The target is an RNA polymerase sigma factor 70 region 4 type 2 domain-containing protein from Eubacteriales.

Target sequence: MIRNSAKVFADIELREVIYSALQQLKTEYQIILLKYYYQEKLIREIASEEGIPESTVKTKLKRGREKLKEILIKECVIDENEL

Starting antibody Fv, with heavy (HC) and light (LC) chains each numbered sequentially: VH: QVQLPESGPRLVKPSETLSLTCSVSGESVSRRYTYWTWIRQHPGKGLEWIGNIGADGNTRYSPSLKTRLTISIDTSKNQFYLRLNSATAADTAVYYCARLEPVFDQGGLLWSALGVWGQGTTVTVSS VL: DIVMTQSPLSLPVTPGEPASISCRSSQSLLNSIGRSILDWYLQKPGQSPQLLIYLVSNRASGVPDRFSGSGSGTYFTLKISRVEAEDVGVYYCMQSFDFPYTFGQGTKVEIK

Computed backbone of the complex, before any changes:
């Protein structure tokens, strides 16, 4: 699941990098990002499937993306100065 | 500060091999997540991507040049190279080396962009 | 190969006025999550190209906020809200969606 989703998030040369970064996320963020971006599920559908409010899904999407960026900076994939 | 000066002969005879060197300074060619790129600029056609090489020697070549093209890297000299066999007048251009580096947007894309360029060197293929 | 077509090819401008450049691709640049893979480069007179905008709308480091990019799929626009003398040069769009990477023909922006 996560390896197939790397095509969605990354250029061909960077797919193993994003795959490794996604695996470092807490499972709750991984699941939310994959459902929304790879499985193209509506926020309402994700909320129902995960048993959480829609507002919580939106918050987890935002936090998940932020944590992914932090990992990429920590691994020296991207430069913090671009923030 | 990263710099990518290109060097090599400015005049190449038809049928001979066009050979250029990019000397990387300010960082290592072994920098992770980075590909080293050749691009050329034709006065009438604009910019053309030639190919990429990583520190591990892995290459991607433009299909139109692939049969004549070799890109190589020497990590001990901190350099990468362009060889284009059987040169013709159509190979007359300004040749750039560039760094293909990761870029990320907060919508979740990790992609590559040409963030650093050399100053360029003009190569003329003529009798 | 994905063909990138820019319009206009020549754009004379008066400083202080807005400028707009379009770029059209022969194939969609949308990836599977609905994001488009297109960059803009600026080549100032006598200089090498420099990255201006990546992934449609993200300004590279040091690029002023008067530059903005937009678009999706096959049609993209670079806008300069108020042109300054230092903005002259040739602007190129480039797709890195699929190999080979390809550039537009360039748009030369110059002062009237």
């Amino acid at each position: 699941m996560i390896r197939n989703s790397a095509k969605v998030f990354a250029d061909i040369e960077l797919r193993e990098v994003i795959y490794s970064a996604l695996q470092q996320l807490k499972t709750e963020y991984q699941i939310i990002l994959l459902k929304y971006y790879y499985q193209e599920k509506l926020i309402r559908e994700i909320a129902s499937e995960e048993g959480i409010p829609e507002s919580t899904v939106k918050t987890k999407l935002k936090r998940g993306r932020e944590k992914l960026k932090e990992i990429l900076i920590k691994e020296c994939v991207i430069d913090e100065n671009e923030l | 500060q990263v710099q990518l000066p290109e060097s090599g002969p400015r005049l190449v005879k038809p049928s001979e091999t066009l050979s250029l060197t990019c000397s990387v300074s300010g960082e290592s060619v072994s920098r992770r997540y980075t590909y080293w790129t050749w691009i050329r600029q034709h006065p009438g056609k604009g910019l053309e991507w030639i190919g990429n090489i990583g520190a591990d020697g892995n290459t991607r070549y433009s299909p139109s040049l692939k049969t004549r093209l070799t890109i190589s890297i020497d990590t001990s000299k901190n350099q990468f190279y362009l060889r284009l066999n059987s040169a013709t007048a159509a190979d007359t251009a300004v040749y750039y080396c560039a760094r293909l580096e990761p870029v990320f947007d907060q919508g979740g894309l990790l992609w590559s962009a040409l963030g650093v360029w050399g100053q360029g060197t003009t190569v003329t293929v003529s009798s | 190969d994905i063909v990138m077509t820019q319009s206009p090819l020549s754009l004379p401008v008066t400083p202080g006025e807005p400028a707009s450049i379009s770029c059209r691709s022969s194939q969609s640049l949308l990836n599977s999550i609905g994001r488009s893979i297109l960059d803009w480069y600026l080549q100032k007179p006598g200089q090498s190209p420099q990255l201006l905008i990546y992934l449609v709308s993200n300004r590279a480091s040091g690029v002023p906020d008067r530059f903005s990019g937009s678009g999706s799929g096959t049609y993209f626009t670079l806008k300069i809200s108020r042109v300054e003398a230092e903005d002259v040069g040739v602007y190129y769009c480039m797709q890195s969606f699929d190999f080979p990477y390809t550039f537009g023909q360039g748009t030369k922006v110059e002062i009237k």

Every complex described here is a model, and every binding outcome is predicted rather than measured.

What does HC R60Y + HC G108S do to the starting design? The variant is expected to be a stronger binder and becomes the baseline. In CDR-H2, Arg60's salt bridge to target Glu13 gives way to tyrosine packing against target Ser5 and Ala6, while Ser108 in CDR-H3 makes no lasting contact. The antibody shifts, bringing HC Gln106 to target Tyr37 and HC Leu109 to target Ile18. Neither mutation can be credited alone.

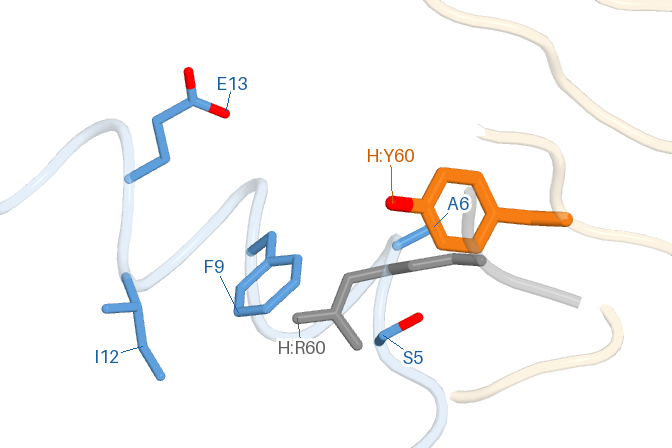
HC R60Y, with the old side chain gray, the new one orange, and target residues including Ser5, Ala6 and Glu13 blue. The close-ups each come from a single predicted structure, whose polar contacts are dashed; the text goes by what most predictions agree on, which may be fewer bonds.

How does HC Y33I fare in CDR-H1? A far weaker binder is expected, so Tyr33 stays. Its ring rests against target Glu13, Val17 and Val77, whereas the isoleucine variant cannot be placed reliably. A short, branched side chain probably cannot span that patch.

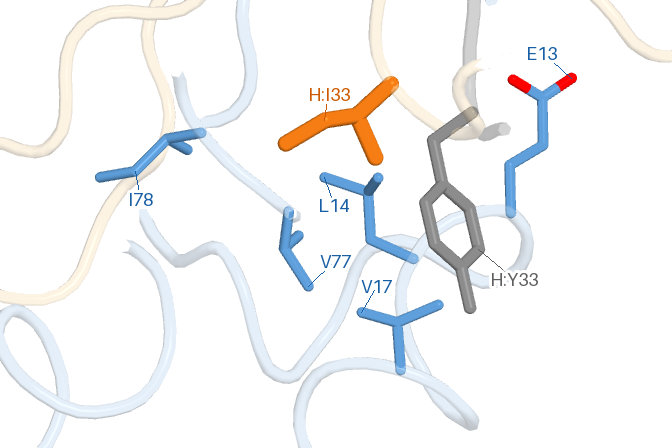
HC Y33I beside target Glu13, Val17 and Val77.

What about HC R31N + LC Y101W? Predicted binding is about the same, and the baseline stands. CDR-H1 loses Arg31's salt bridge to target Asp79, while in CDR-L3 a tyrosine grazing target Lys7 becomes a tryptophan packed against target Val8. Loss and gain may cancel.

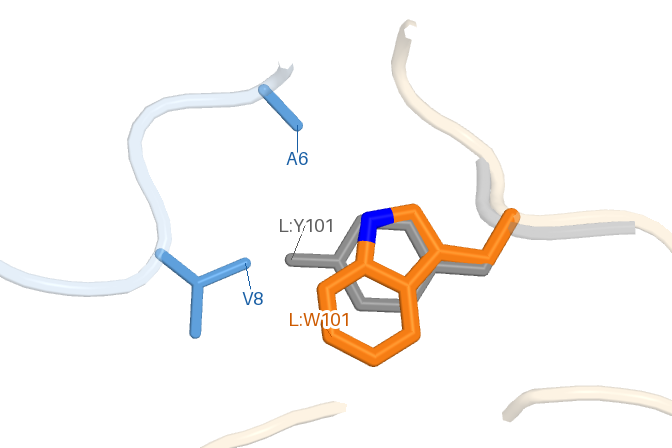
LC Y101W near target Ala6 and Val8, with the old binder overlaid on the new pose.

Does LC I33W + LC D98Y make a difference? It is expected to be a comparable binder and is not kept. In CDR-L1, Ile33 only brushes target Glu40, but tryptophan reaches target Arg15, Ile18 and Tyr37, hydrogen-bonding to the last one's backbone. LC Tyr98 adds packing against target Lys7. These extra contacts do not explain the flat result.

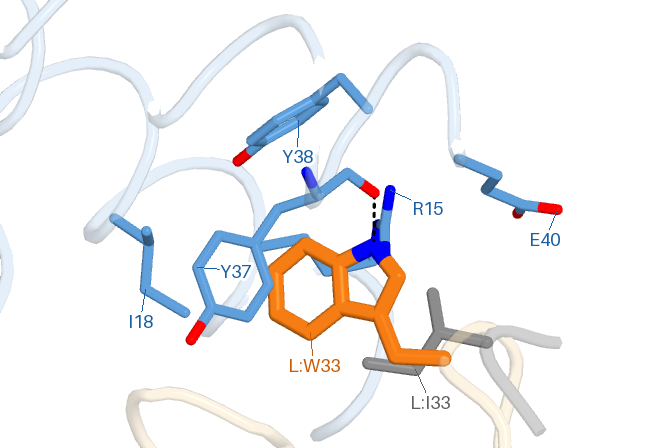
LC I33W among target Arg15, Ile18, Tyr37 and Glu40.

What follows from HC Y60R + LC F97Y? Expected binding hardly moves, and the baseline is retained. The restored HC Arg60 finds no steady partner, and LC position 97 trades packing on target Lys7 for a glancing contact with target Arg3. This suggests that HC Tyr60 is dispensable, though the second mutation clouds the comparison.

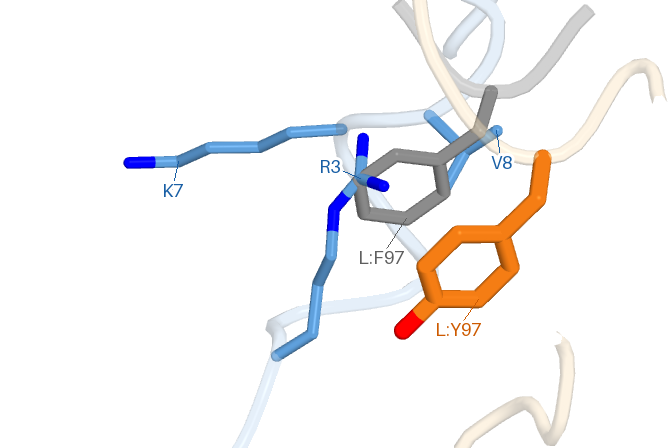
LC F97Y with target Arg3, Lys7 and Val8.

And LC F99S, in CDR-L3? This should be a similar binder, and Phe99 remains. The ring lies against target Asn4, whereas serine meets target Ser5, so bulk seems unimportant here.

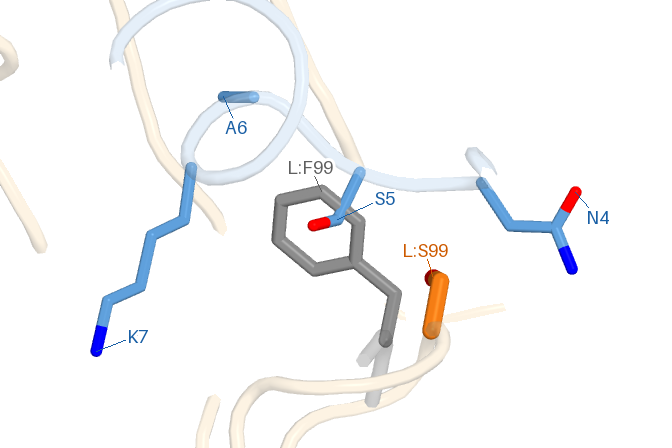
LC F99S alongside target Asn4 through Lys7.

How does CDR-H3 respond to HC L109P + HC W111L? The result is expected to be a much weaker binder and is dropped. In the baseline, HC Leu109 nestles among target Ile18, Tyr37 and Leu68, and HC Trp111 lies against target Asp11. The variant has no dependable pose. Lost packing or a loop distorted by proline could be responsible.

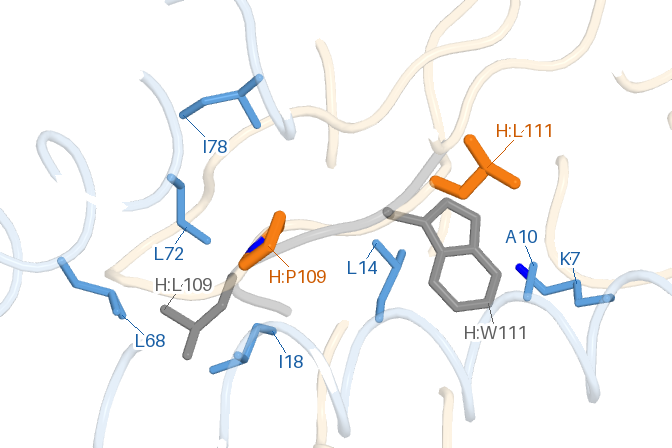
HC L109P + HC W111L near target Ala10, Leu14, Ile18 and Leu68.

What happens with HC F104R + HC L109S? Predicted binding is again far weaker, leaving the baseline in place. HC Phe104 normally contacts target Arg65, Lys69 and Leu72, adjoining the patch under HC Leu109. No convincing complex emerges, plausibly because charged and polar groups replace two hydrophobic anchors at once.

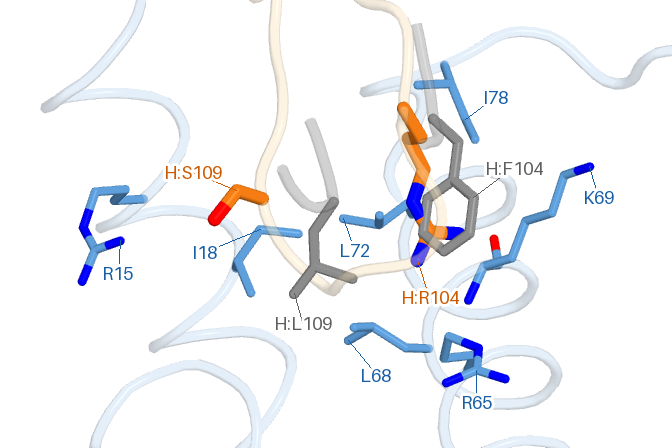
HC F104R + HC L109S, overlaid on the earlier pose, with target Ile18, Arg65, Leu68 and Leu72.

Does LC S96K change things? The expected strength is much the same, and the mutation is left behind. This CDR-L3 serine skims target Lys7, and lysine holds no contact, so the added charge apparently goes unused.

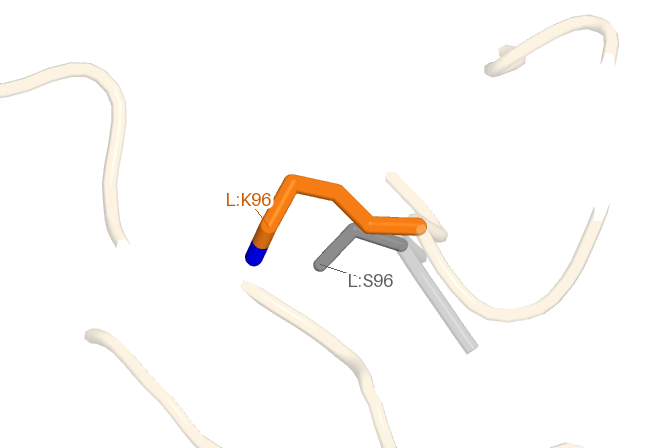
LC S96K, with no target residue close enough to draw.

What of LC S96L + LC D98P in the same loop? This pair is expected to be a weaker binder and is set aside. Neither original residue engages the target much, yet the variant's placement becomes uncertain. Lost contacts explain little, though proline might constrain the loop unfavorably.

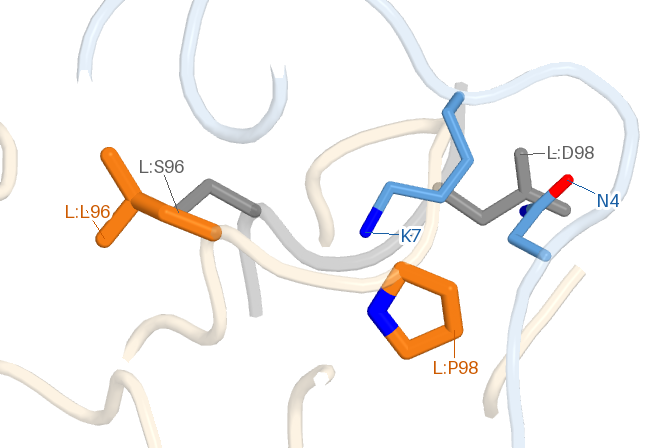
LC S96L + LC D98P near target Asn4 and Lys7.

How does HC W111H compare? It is expected to bind about equally well, and Trp111 is retained. Packing against target Asp11 gives way to a faint touch on target Leu14, suggesting that this baseline does not depend on the larger ring.

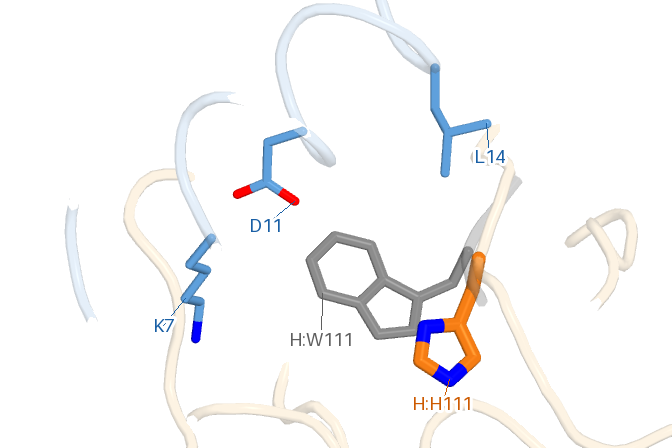
HC W111H with target Lys7, Asp11 and Leu14.

Where does HC L109W + LC I33W lead? A far weaker binder is predicted, so neither is adopted. The variant settles into no reliable pose. Since LC I33W is tolerated in an earlier pairing, the likelier culprit is HC Trp109, which may be too large for leucine's place among target Ile18, Tyr37 and Leu68.

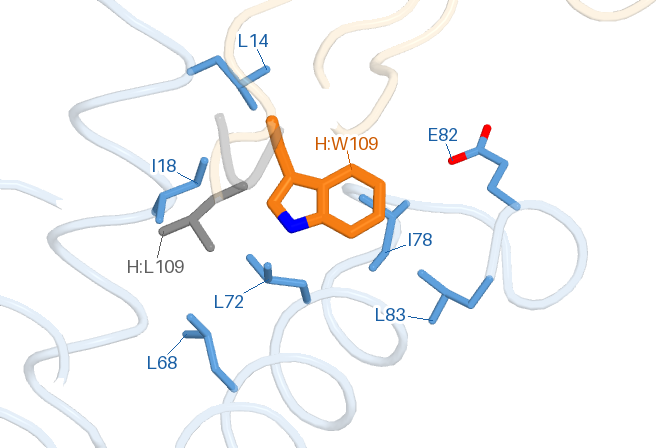
HC L109W amid target Leu14, Ile18, Leu68 and Leu72.

What does the charge reversal HC E101R do in CDR-H3? It is expected to give a stronger binder, which becomes the baseline. Glutamate sits near target Asp79, where like charges repel. Arginine instead forms a salt bridge with that aspartate and a hydrogen bond to the backbone of target Val77. Turning repulsion into attraction probably explains the gain.

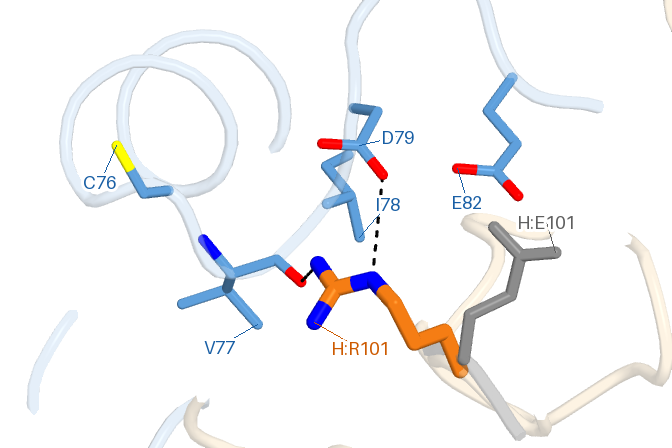
HC E101R beside target Val77, Asp79 and Glu82.

How does LC S32I play out in CDR-L1? Expect a weaker binder, with Ser32 staying. The serine hydrogen-bonds to target Glu40 and the backbone of target Ala6. Isoleucine only grazes target Arg15 and Glu40, and its lack of a hydroxyl is the likely cost.

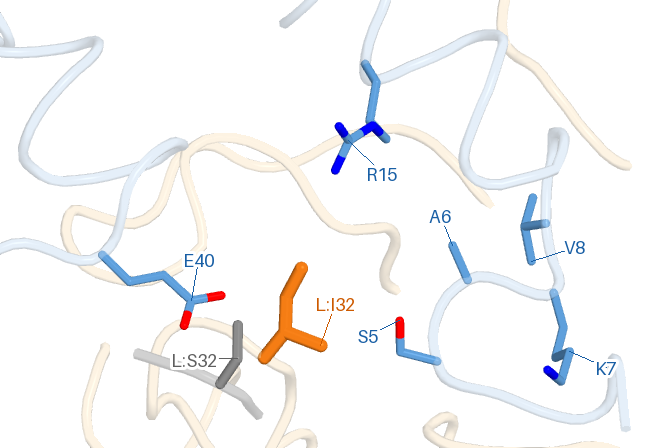
LC S32I with target Ala6, Arg15 and Glu40.

Does LC F99H matter? Predicted binding is essentially unchanged, and the baseline holds. Phenylalanine, now against target Met1, gives way to a histidine that just reaches target Lys7. As with serine, the position appears permissive.

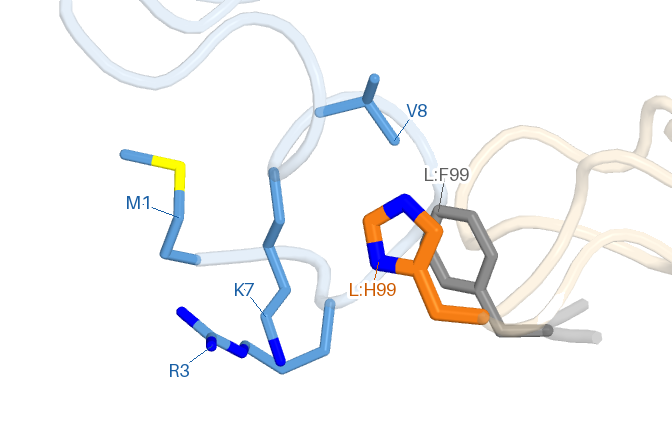
LC F99H near target Met1, Arg3 and Lys7.

What comes of HC L110Y in CDR-H3? This is expected to be a far stronger binder and is carried forward as the baseline. Leucine packs against target Leu14, Ile18 and Leu72, while tyrosine merely brushes Leu14, so its own contacts cannot explain the gain. The pose shifts, however: HC Phe104 reaches target Ile18, HC Gln106 packs against target Tyr37, and the HC Gly107 backbone hydrogen-bonds to target Tyr38, while contacts with target Arg65 are lost. The benefit may come from reseating the loop.

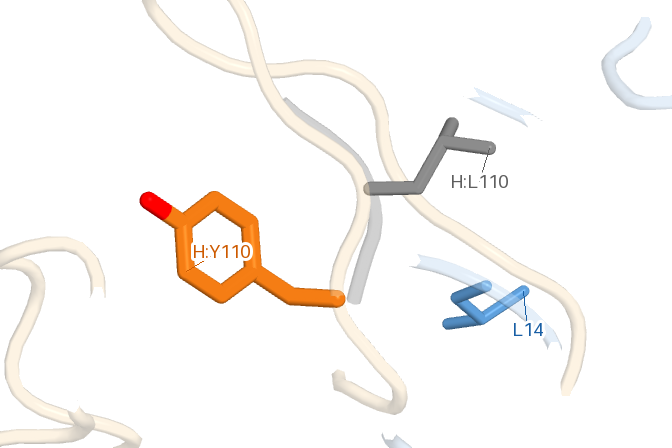
HC L110Y beside target Leu14, with the old binder overlaid on the new pose.

What is the effect of HC S108E + HC W111F? A much weaker binder is expected, and both are discarded. HC Ser108 now hydrogen-bonds to target Tyr38, and HC Trp111 to the backbone of target Ala10. Both bonds vanish, although phenylalanine preserves the packing on target Ala10 and Leu14. Either loss, or the new charge, could matter.

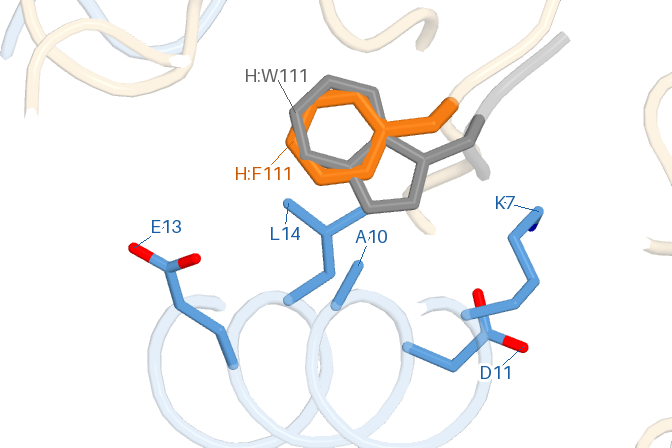
HC W111F with target Ala10, Asp11 and Leu14.

How does HC R31N do on its own? It is expected to be a weaker binder, so Arg31 stays. Asparagine only skims target Cys76, and the salt bridges from both HC Arg31 and HC Arg101 to target Asp79 disappear. Its apparent harmlessness in the third step may reflect the accompanying mutation or that earlier baseline's lack of HC Arg101.

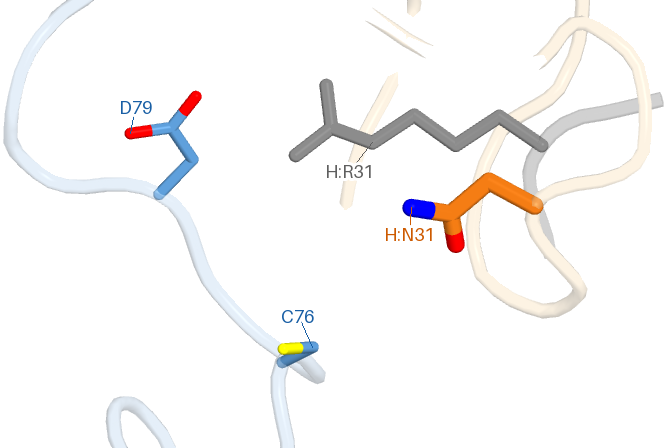
HC R31N near target Cys76 and Asp79.

The best design of the series carries HC R60Y + HC E101R + HC G108S + HC L110Y. Its interface is modeled with confidence, and it is expected to be a far stronger binder than the start.

Final sequence: VH: QVQLPESGPRLVKPSETLSLTCSVSGESVSRRYTYWTWIRQHPGKGLEWIGNIGADGNTYYSPSLKTRLTISIDTSKNQFYLRLNSATAADTAVYYCARLRPVFDQGSLYWSALGVWGQGTTVTVSS VL: DIVMTQSPLSLPVTPGEPASISCRSSQSLLNSIGRSILDWYLQKPGQSPQLLIYLVSNRASGVPDRFSGSGSGTYFTLKISRVEAEDVGVYYCMQSFDFPYTFGQGTKVEIK

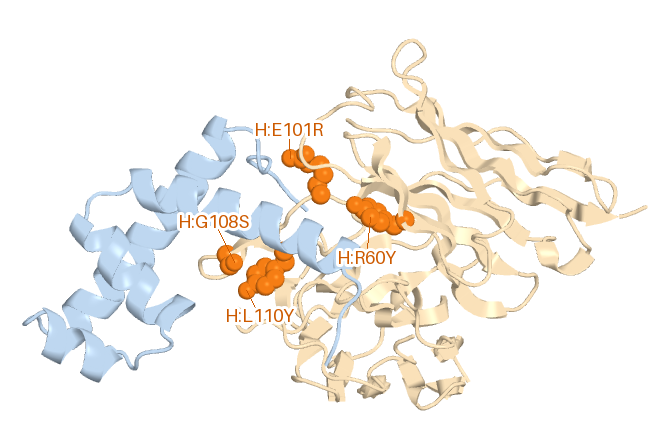
The whole final complex, with the target pale blue, the binder pale orange and side chains that differ from the start as orange spheres.

The predictions favor a binder that covers this target's hydrophobic face with its heavy chain. That means an aromatic HC Tyr33 against target Val17 and Val77, HC Phe104 against target Ile18, Leu68 and Leu72, and a medium-sized aliphatic HC Leu109 among target Leu14, Val17 and Ile18, although positions 104 and 109 are only tested in paired mutations. Tyrosine is preferred over leucine at HC 110, apparently through its effect on the loop. Around this core, the models favor arginines at HC 31 and 101 facing target Asp79, and hydrogen-bonding side chains at LC 32 and probably HC 108 and 111.

They disfavor an acidic residue near target Asp79, isoleucine at HC 33 or LC 32, and combinations placing proline, serine or tryptophan at HC 109. CDR-L3 accepts several substitutions, though not LC S96L + LC D98P, and none of those tried brings a predicted gain.